The starting design is a 117-residue nanobody for which the model finds no reliable placement on its target, a gamma-glutamylcyclotransferase family protein from Alcanivoracaceae.

Target sequence: MAFHRVFVYGTLLAGEANHHWLRGAPCLGAWRTPACYRLFSLGAYPVLVPGGRYAVEGEMYRVDEAGLALLDRLEDYPVDYLRRQLRTPFGPAWVYYQKQPPQGGRLLPHGNWRRVRARPTVGEPQ

Starting nanobody: EVQLVESGGGLVQPGGSLRLSCAASGGTSSAKFNGWFRQAPGKEREFVAAIDYDNGKTAYADSVKGRFTISADNSKNTAYLQMNSLKPEDTAVYYCAKVYNIYDLDWGQGTLVTVSS

Modelled complex:
């Protein structure tokens, strides 16, 4: 029985709208990539593009073969997204990416999808 | 425009069974798979099961594996969720979805399943 590691950086993150597609897969930990990527926002979701001088914040999940196959279908691999293996402190891990910056994408230099999601206004009670 | 209508929900005793249906209408669909999700009061919506239309592969949440079975009848544009050995913890509104990609889904309105003695 094969297991895979998947690095996620967008709507699959814990607390994000699509996290449930991971089907309760174990989180291995948070990770920040080396500064050789670009993260773009399309508003509703981000796209990771290799190259550039930015780190991307994310989380590592362990999925089984069925889980990886489900994610491939959700990301429309290999038509809309590609995947490649990264070297990580957790071992080799898959990441979904596009080769080119997406049309209409806004670069996120901080590499952190959660920062662009709606957040409480500064000064709100909490 | 695709419309999804769930049916088959209701009140059932623990240990009982229900079969949910999800009928699609309103045009042609290029969905990759059908999914079932559920939401209990005060909880986030959670994944239950999915079936890939192209290869028939299925995936289940651990909490339902071995008790629930997803299937599809492409000639009727209908997906099914057979729920056996129901527990009070399965009480929720069950939602059907057709999934084109992670950002493009059609949702049904939901059907209530109550498991109670």
């Amino acid at each position: 029985m094969a297991f895979h590691r998947v690095f996620v950086y967008g709507t699959l993150l814990a607390g994000e709208a699509n996290h449930h597609w991971l089907r309760g897969a174990p989180c291995l930990g948070a990770w920040r990539t080396p500064a050789c990527y670009r993260l773009f926002s399309l508003g509703a979701y981000p796209v990771l593009v290799p190259g550039g001088r930015y780190a991307v914040e994310g989380e590592m999940y362990r999925v089984d073969e069925a889980g990886l196959a489900l994610l491939d279908r959700l990301e429309d691999y290999p038509v809309d997204y590609l995947r490649r293996q990264l070297r990580t402190p957790f071992g080799p891990a898959w990441v979904y990416y596009q080769k080119q910056p997406p049309q209409g994408g806004r670069l996120l230099p901080h590499g952190n999808w959660r920062r662009v999601r709606a957040r409480p206004t500064v000064g709100e009670p909490q | 425009e695709v419309q999804l209508v769930e049916s088959g929900g209701g009140l059932v005793q623990p240990g009982g069974s229900l079969r949910l249906s999800c009928a699609a209408s309103g045009g042609t669909s290029s969905a990759k798979f059908n999914g079932w999700f559920r939401q209990a009061p005060g909880k986030e919506r959670e994944f239950v099961a999915a079936i890939d239309y192209d290869n028939g592969k299925t995936a289940y949440a651990d909490s339902v594996k071995g008790r629930f079975t997803i299937s599809a009848d492409n000639s009727k544009n209908t997906a099914y969720l057979q729920m056996n050995s129901l527990k009070p913890e399965d009480t929720a509104v069950y939602y059907c979805a057709k999934v084109y990609n992670i950002y493009d889904l059609d949702w049904g309105q939901g059907t209530l399943v109550t498991v109670s003695s």

Nothing here is measured: all structures are predicted, and each effect is judged from the computed interface. Residues are numbered sequentially along each chain, without an antibody numbering scheme. Every candidate is built on and compared with the parent, the best design up to that point, and all substitutions are in the nanobody.

The first candidate combines D54->Y in CDR2 with I102->E and Y103->W in CDR3, positions whose contacts cannot be assigned in the unplaced parent. It ranks worse. Its own placement is also uncertain, so no contact explains the result and no single substitution can be blamed.

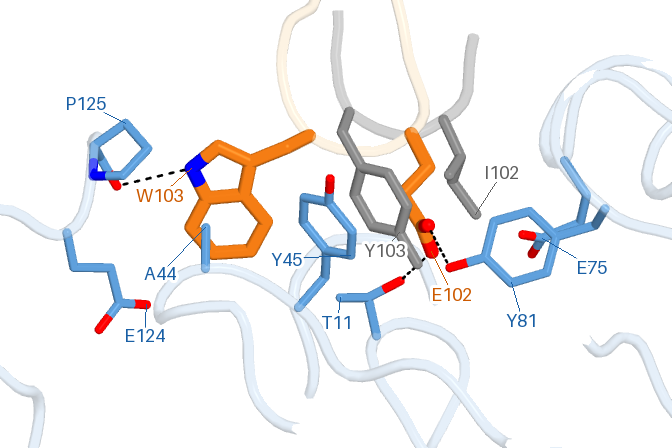
I102->E and Y103->W near target T11, Y45 and E75, with old side chains in gray, new ones in orange and target residues in blue. Here and below, any dashes link polar atoms that lie close in one sampled model; the text counts only contacts that most of the models share.

N101->R alters another CDR3 residue with no assignable partner. The predicted effect is positive, and this candidate becomes the parent. The nanobody now has a defined pose, with R101 forming a salt bridge to D80 in a target loop. A long, positively charged side chain plausibly provides an anchor on this acidic spot.

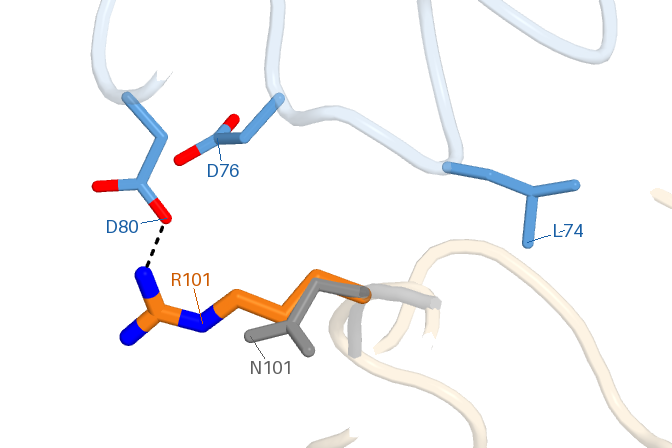
N101->R with target L74, D76 and D80.

Y103->H replaces a CDR3 tyrosine that rests against target Y45. By the model, the candidate is more likely to bind, and histidine is kept. H103 retains Y45 and adds target T11, perhaps because the smaller polar ring fits better between these loop residues. Elsewhere, nanobody R45 gains target P125, while nanobody I102 leaves target W21.

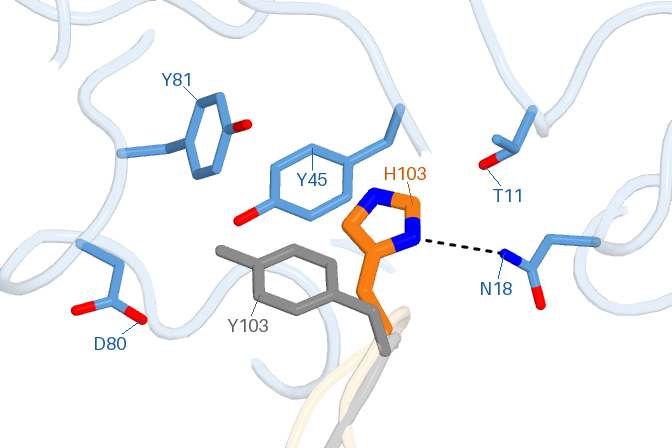
Y103->H with target T11, N18 and Y45.

I102->V shortens a CDR3 side chain that touches target L12, N18, L74 and E75. This ranks worse. The backbone hydrogen bonds to N18 and L74 survive, but the pose shifts and valine no longer reaches L12 or E75. The lost bulk probably matters, and new contacts from the nanobody framework to target W21 and R23 do not make up for it.

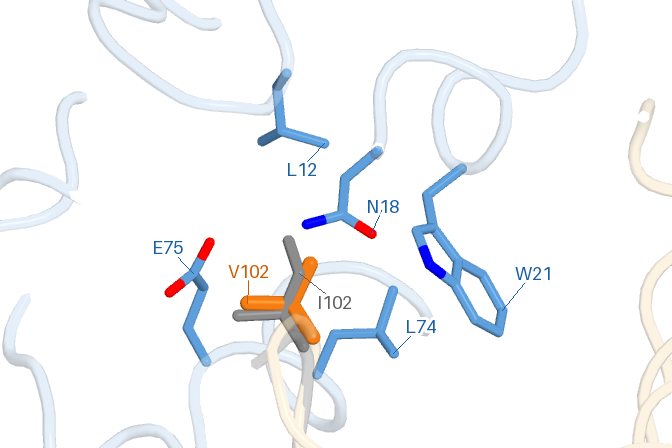
I102->V with target L12, N18, L74 and E75.

F33->Y adds a hydroxyl to a CDR1 ring lying against the target's helical residues L70, R73 and L74. The substitution is predicted to be severely damaging. Y33 loses L70, and nanobody contacts with target R23 and P125 also disappear. A polar group seems poorly suited to this leucine-rich surface.

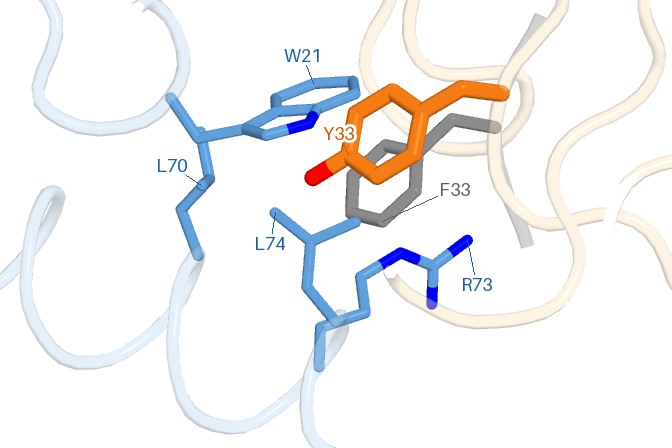
F33->Y with target W21, L70, R73 and L74.

The next candidate carries D52->F, N55->D and A59->V, all in CDR2. In the parent, D52 forms a salt bridge with target R73, N55 has no lasting partner, and A59 touches target R23. The combination is predicted to be advantageous, and all three are carried forward.

In the shifted pose, F52 covers target A69, L70 and R73, D55 takes up a salt bridge with R73, and V59 reaches target A66 as well as R23. Framework residues F37 and F47 meet target W21 and R23, respectively, although nanobody K32 loses a hydrogen bond to R73. The loop may benefit from adding hydrophobic contact while still pairing with the arginine, but the individual contributions cannot be separated.

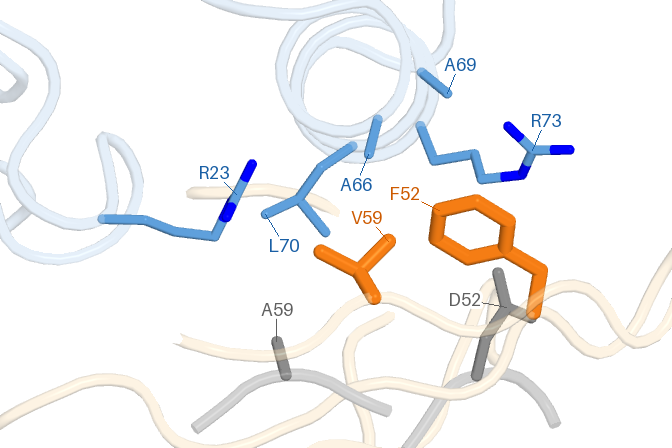
D52->F and A59->V with target R23, A66, A69, L70 and R73.

F33->L swaps the CDR1 ring, which now touches target W21, L70, R73 and L74, for an aliphatic side chain. The ranking is essentially unchanged, so the parent stands. L33 keeps only W21. The lost contacts would suggest a penalty, but remaining nonpolar may be enough here.

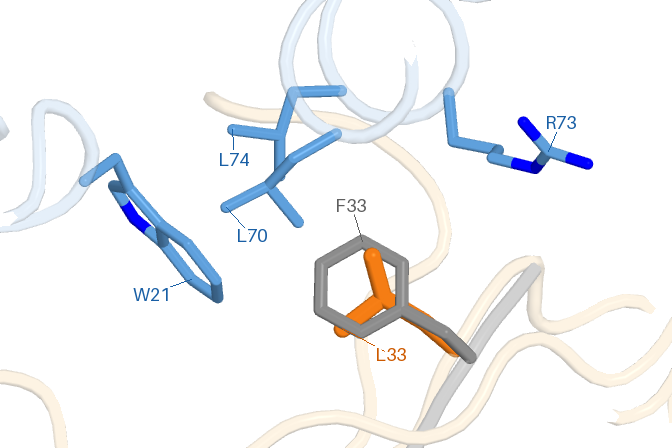
F33->L with target W21, L70, R73 and L74.

D54->N removes the charge from a CDR2 residue that forms a salt bridge with target R73. The predicted effect is negative. N54 still hydrogen-bonds to R73, and since the two side chains are nearly the same size, the charge itself is probably what counts.

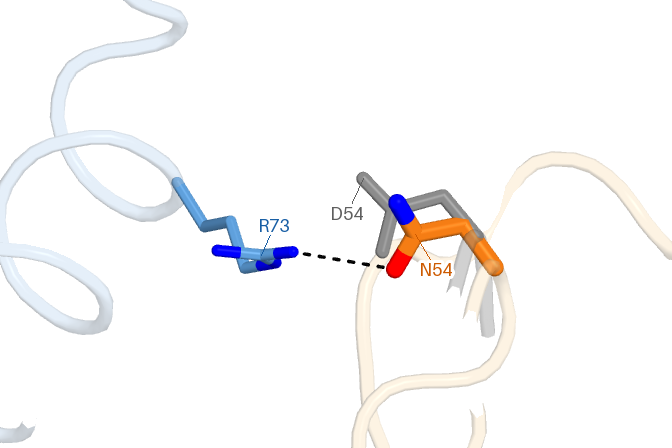
D54->N with target R73.

F33->I puts a beta-branched side chain in place of the ring contacting target W21, L70, R73 and L74. It is predicted to be tolerated, with no gain over the parent, and phenylalanine stays. I33 holds R73 and L74, a different part of the patch from leucine. Hydrophobic character therefore appears more important than any particular contact.

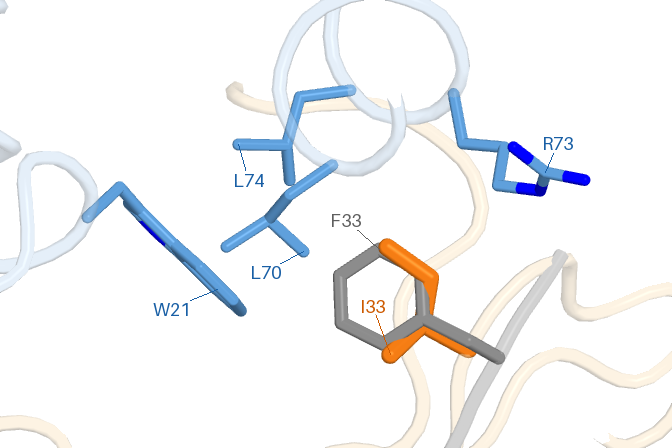
F33->I with target W21, L70, R73 and L74.

K32->G deletes a CDR1 side chain that lies along target R73 and forms a salt bridge with target D76. The model considers this candidate less likely to bind. Glycine makes no persistent contact. The missing charge pair is a likely cause, though added backbone flexibility could contribute.

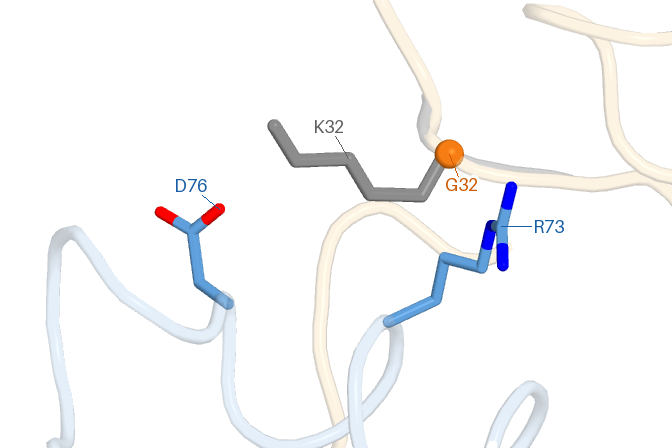
K32->G with target R73 and D76.

D55->Y exchanges another CDR2 salt-bridge partner of target R73 for a neutral aromatic residue. The candidate ranks far worse. Y55 finds no stable partner, so a favorable charge interaction is apparently given up with nothing in return.

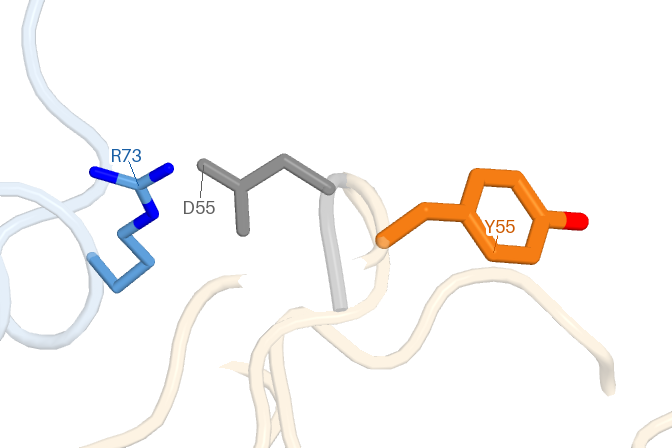
D55->Y with target R73.

F52->W enlarges the CDR2 ring that covers target A69, L70 and R73. The predicted effect is strongly negative. W52 keeps L70 and R73 but not A69. Nanobody I102 loses target W21 while gaining a hydrogen bond to target N18, and nanobody W107 gains target H20. The indole may be too bulky to sit well on the helix.

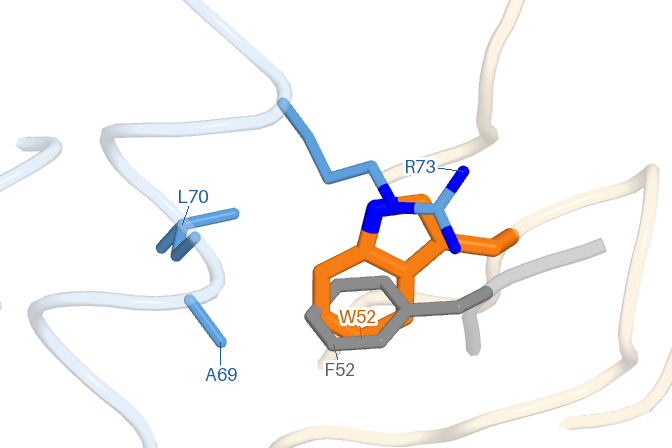
F52->W with target A69, L70 and R73.

F52->M places a flexible side chain at the same site against target A69, L70 and R73. This is predicted to be damaging, though less so than tryptophan. M52 likewise touches only L70 and R73. Together, the two results suggest that this position needs the size and shape of a phenyl ring, beyond simple hydrophobicity.

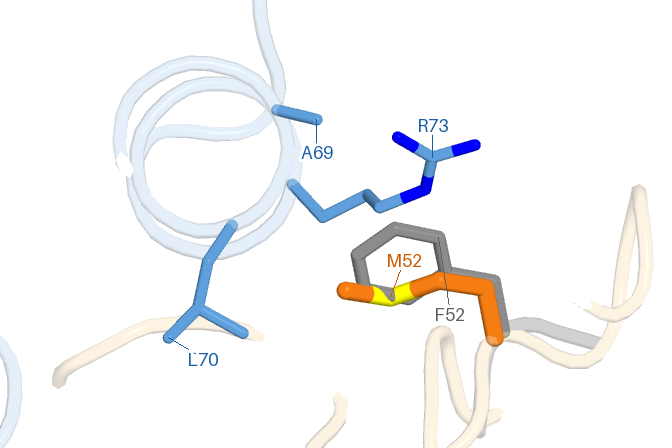
F52->M with target A69, L70 and R73.

F33->H introduces a polar ring where phenylalanine meets target W21, L70, R73 and L74. By the model, binding becomes much less likely. H33 only grazes W21 and L74, and the pose shifts, separating nanobody F37, F47 and F52 from target W21, R23 and A69, respectively. As with tyrosine, polarity is the probable problem, since both aliphatic replacements are tolerated.

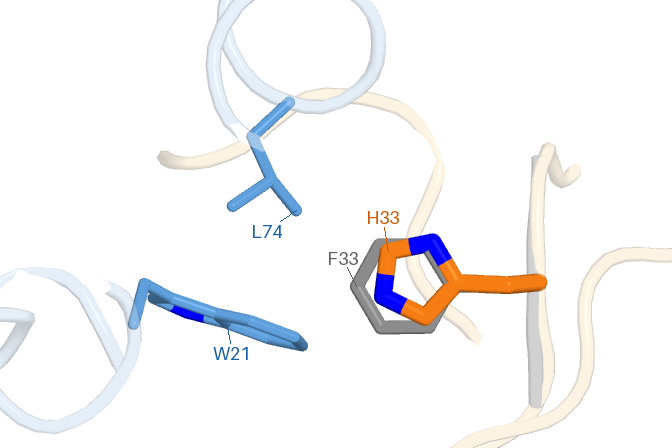
F33->H with target W21 and L74, the old binder overlaid on the new pose.

I102->Y enlarges the CDR3 residue that now touches target L12, N18, W21 and L74 and shares a backbone hydrogen bond with L74. The candidate ranks better and becomes the parent. The pose shifts, and Y102 exchanges those contacts for target Y45. Nanobody K32 gains hydrogen bonds to the backbone of target R73 and L74 and closer contact with D76, while nanobody F52 loses target A69 and nanobody Y60 loses a hydrogen bond to target R23. Where valine merely offers less surface, tyrosine seems to allow a different arrangement, so the gain may come from both the aromatic contact and the better-seated lysine.

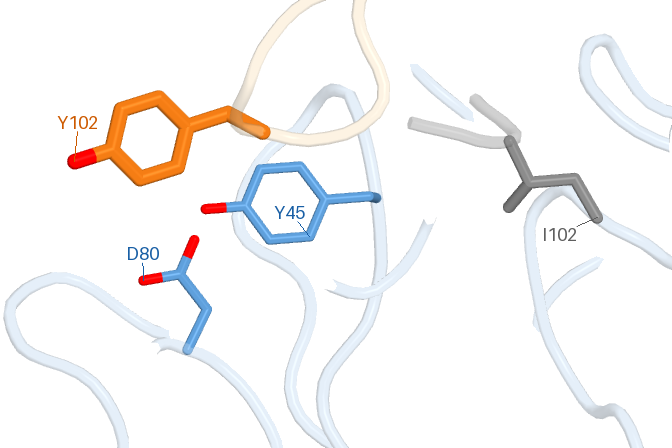
I102->Y with target Y45 and D80, the old binder overlaid on the new pose.

This candidate is the best overall, carrying D52->F, N55->D, A59->V, N101->R, I102->Y and Y103->H. It ranks far better than the starting design, and its interface is predicted with confidence.

Final nanobody: EVQLVESGGGLVQPGGSLRLSCAASGGTSSAKFNGWFRQAPGKEREFVAAIFYDDGKTVYADSVKGRFTISADNSKNTAYLQMNSLKPEDTAVYYCAKVYRYHDLDWGQGTLVTVSS

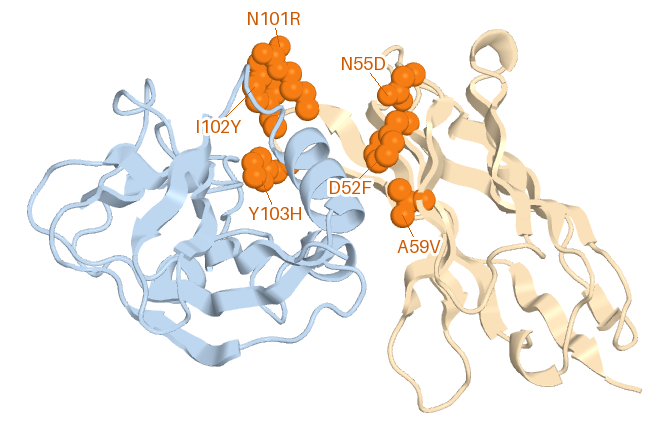
The final complex, with the target in pale blue, the nanobody in pale orange and side chains that differ from the start as orange spheres.

The predictions favor a binder that covers the target's helical patch of W21, L70 and L74 with nonpolar side chains. Nanobody position 33 accepts phenylalanine, leucine or isoleucine, whereas position 52 prefers phenylalanine. In the final model, nanobody F37, A97 and V99 also surround target W21, and F47 and V59 lie against target R23, although these contacts are not tested individually.

Around that patch, the model favors complementary charges: aspartates at nanobody positions 54 and 55 for target R73, lysine at 32 for target D76, and arginine at 101 for target D80. In CDR3, it prefers tyrosine at 102 and histidine at 103 against target Y45, with the histidine also hydrogen-bonding to target T11, E75 and, through a backbone contact, N18. The changes to avoid, by these predictions, are polar rings at 33, tryptophan or methionine at 52, a shorter side chain at 102, and removal of the charge at 32, 54 or 55.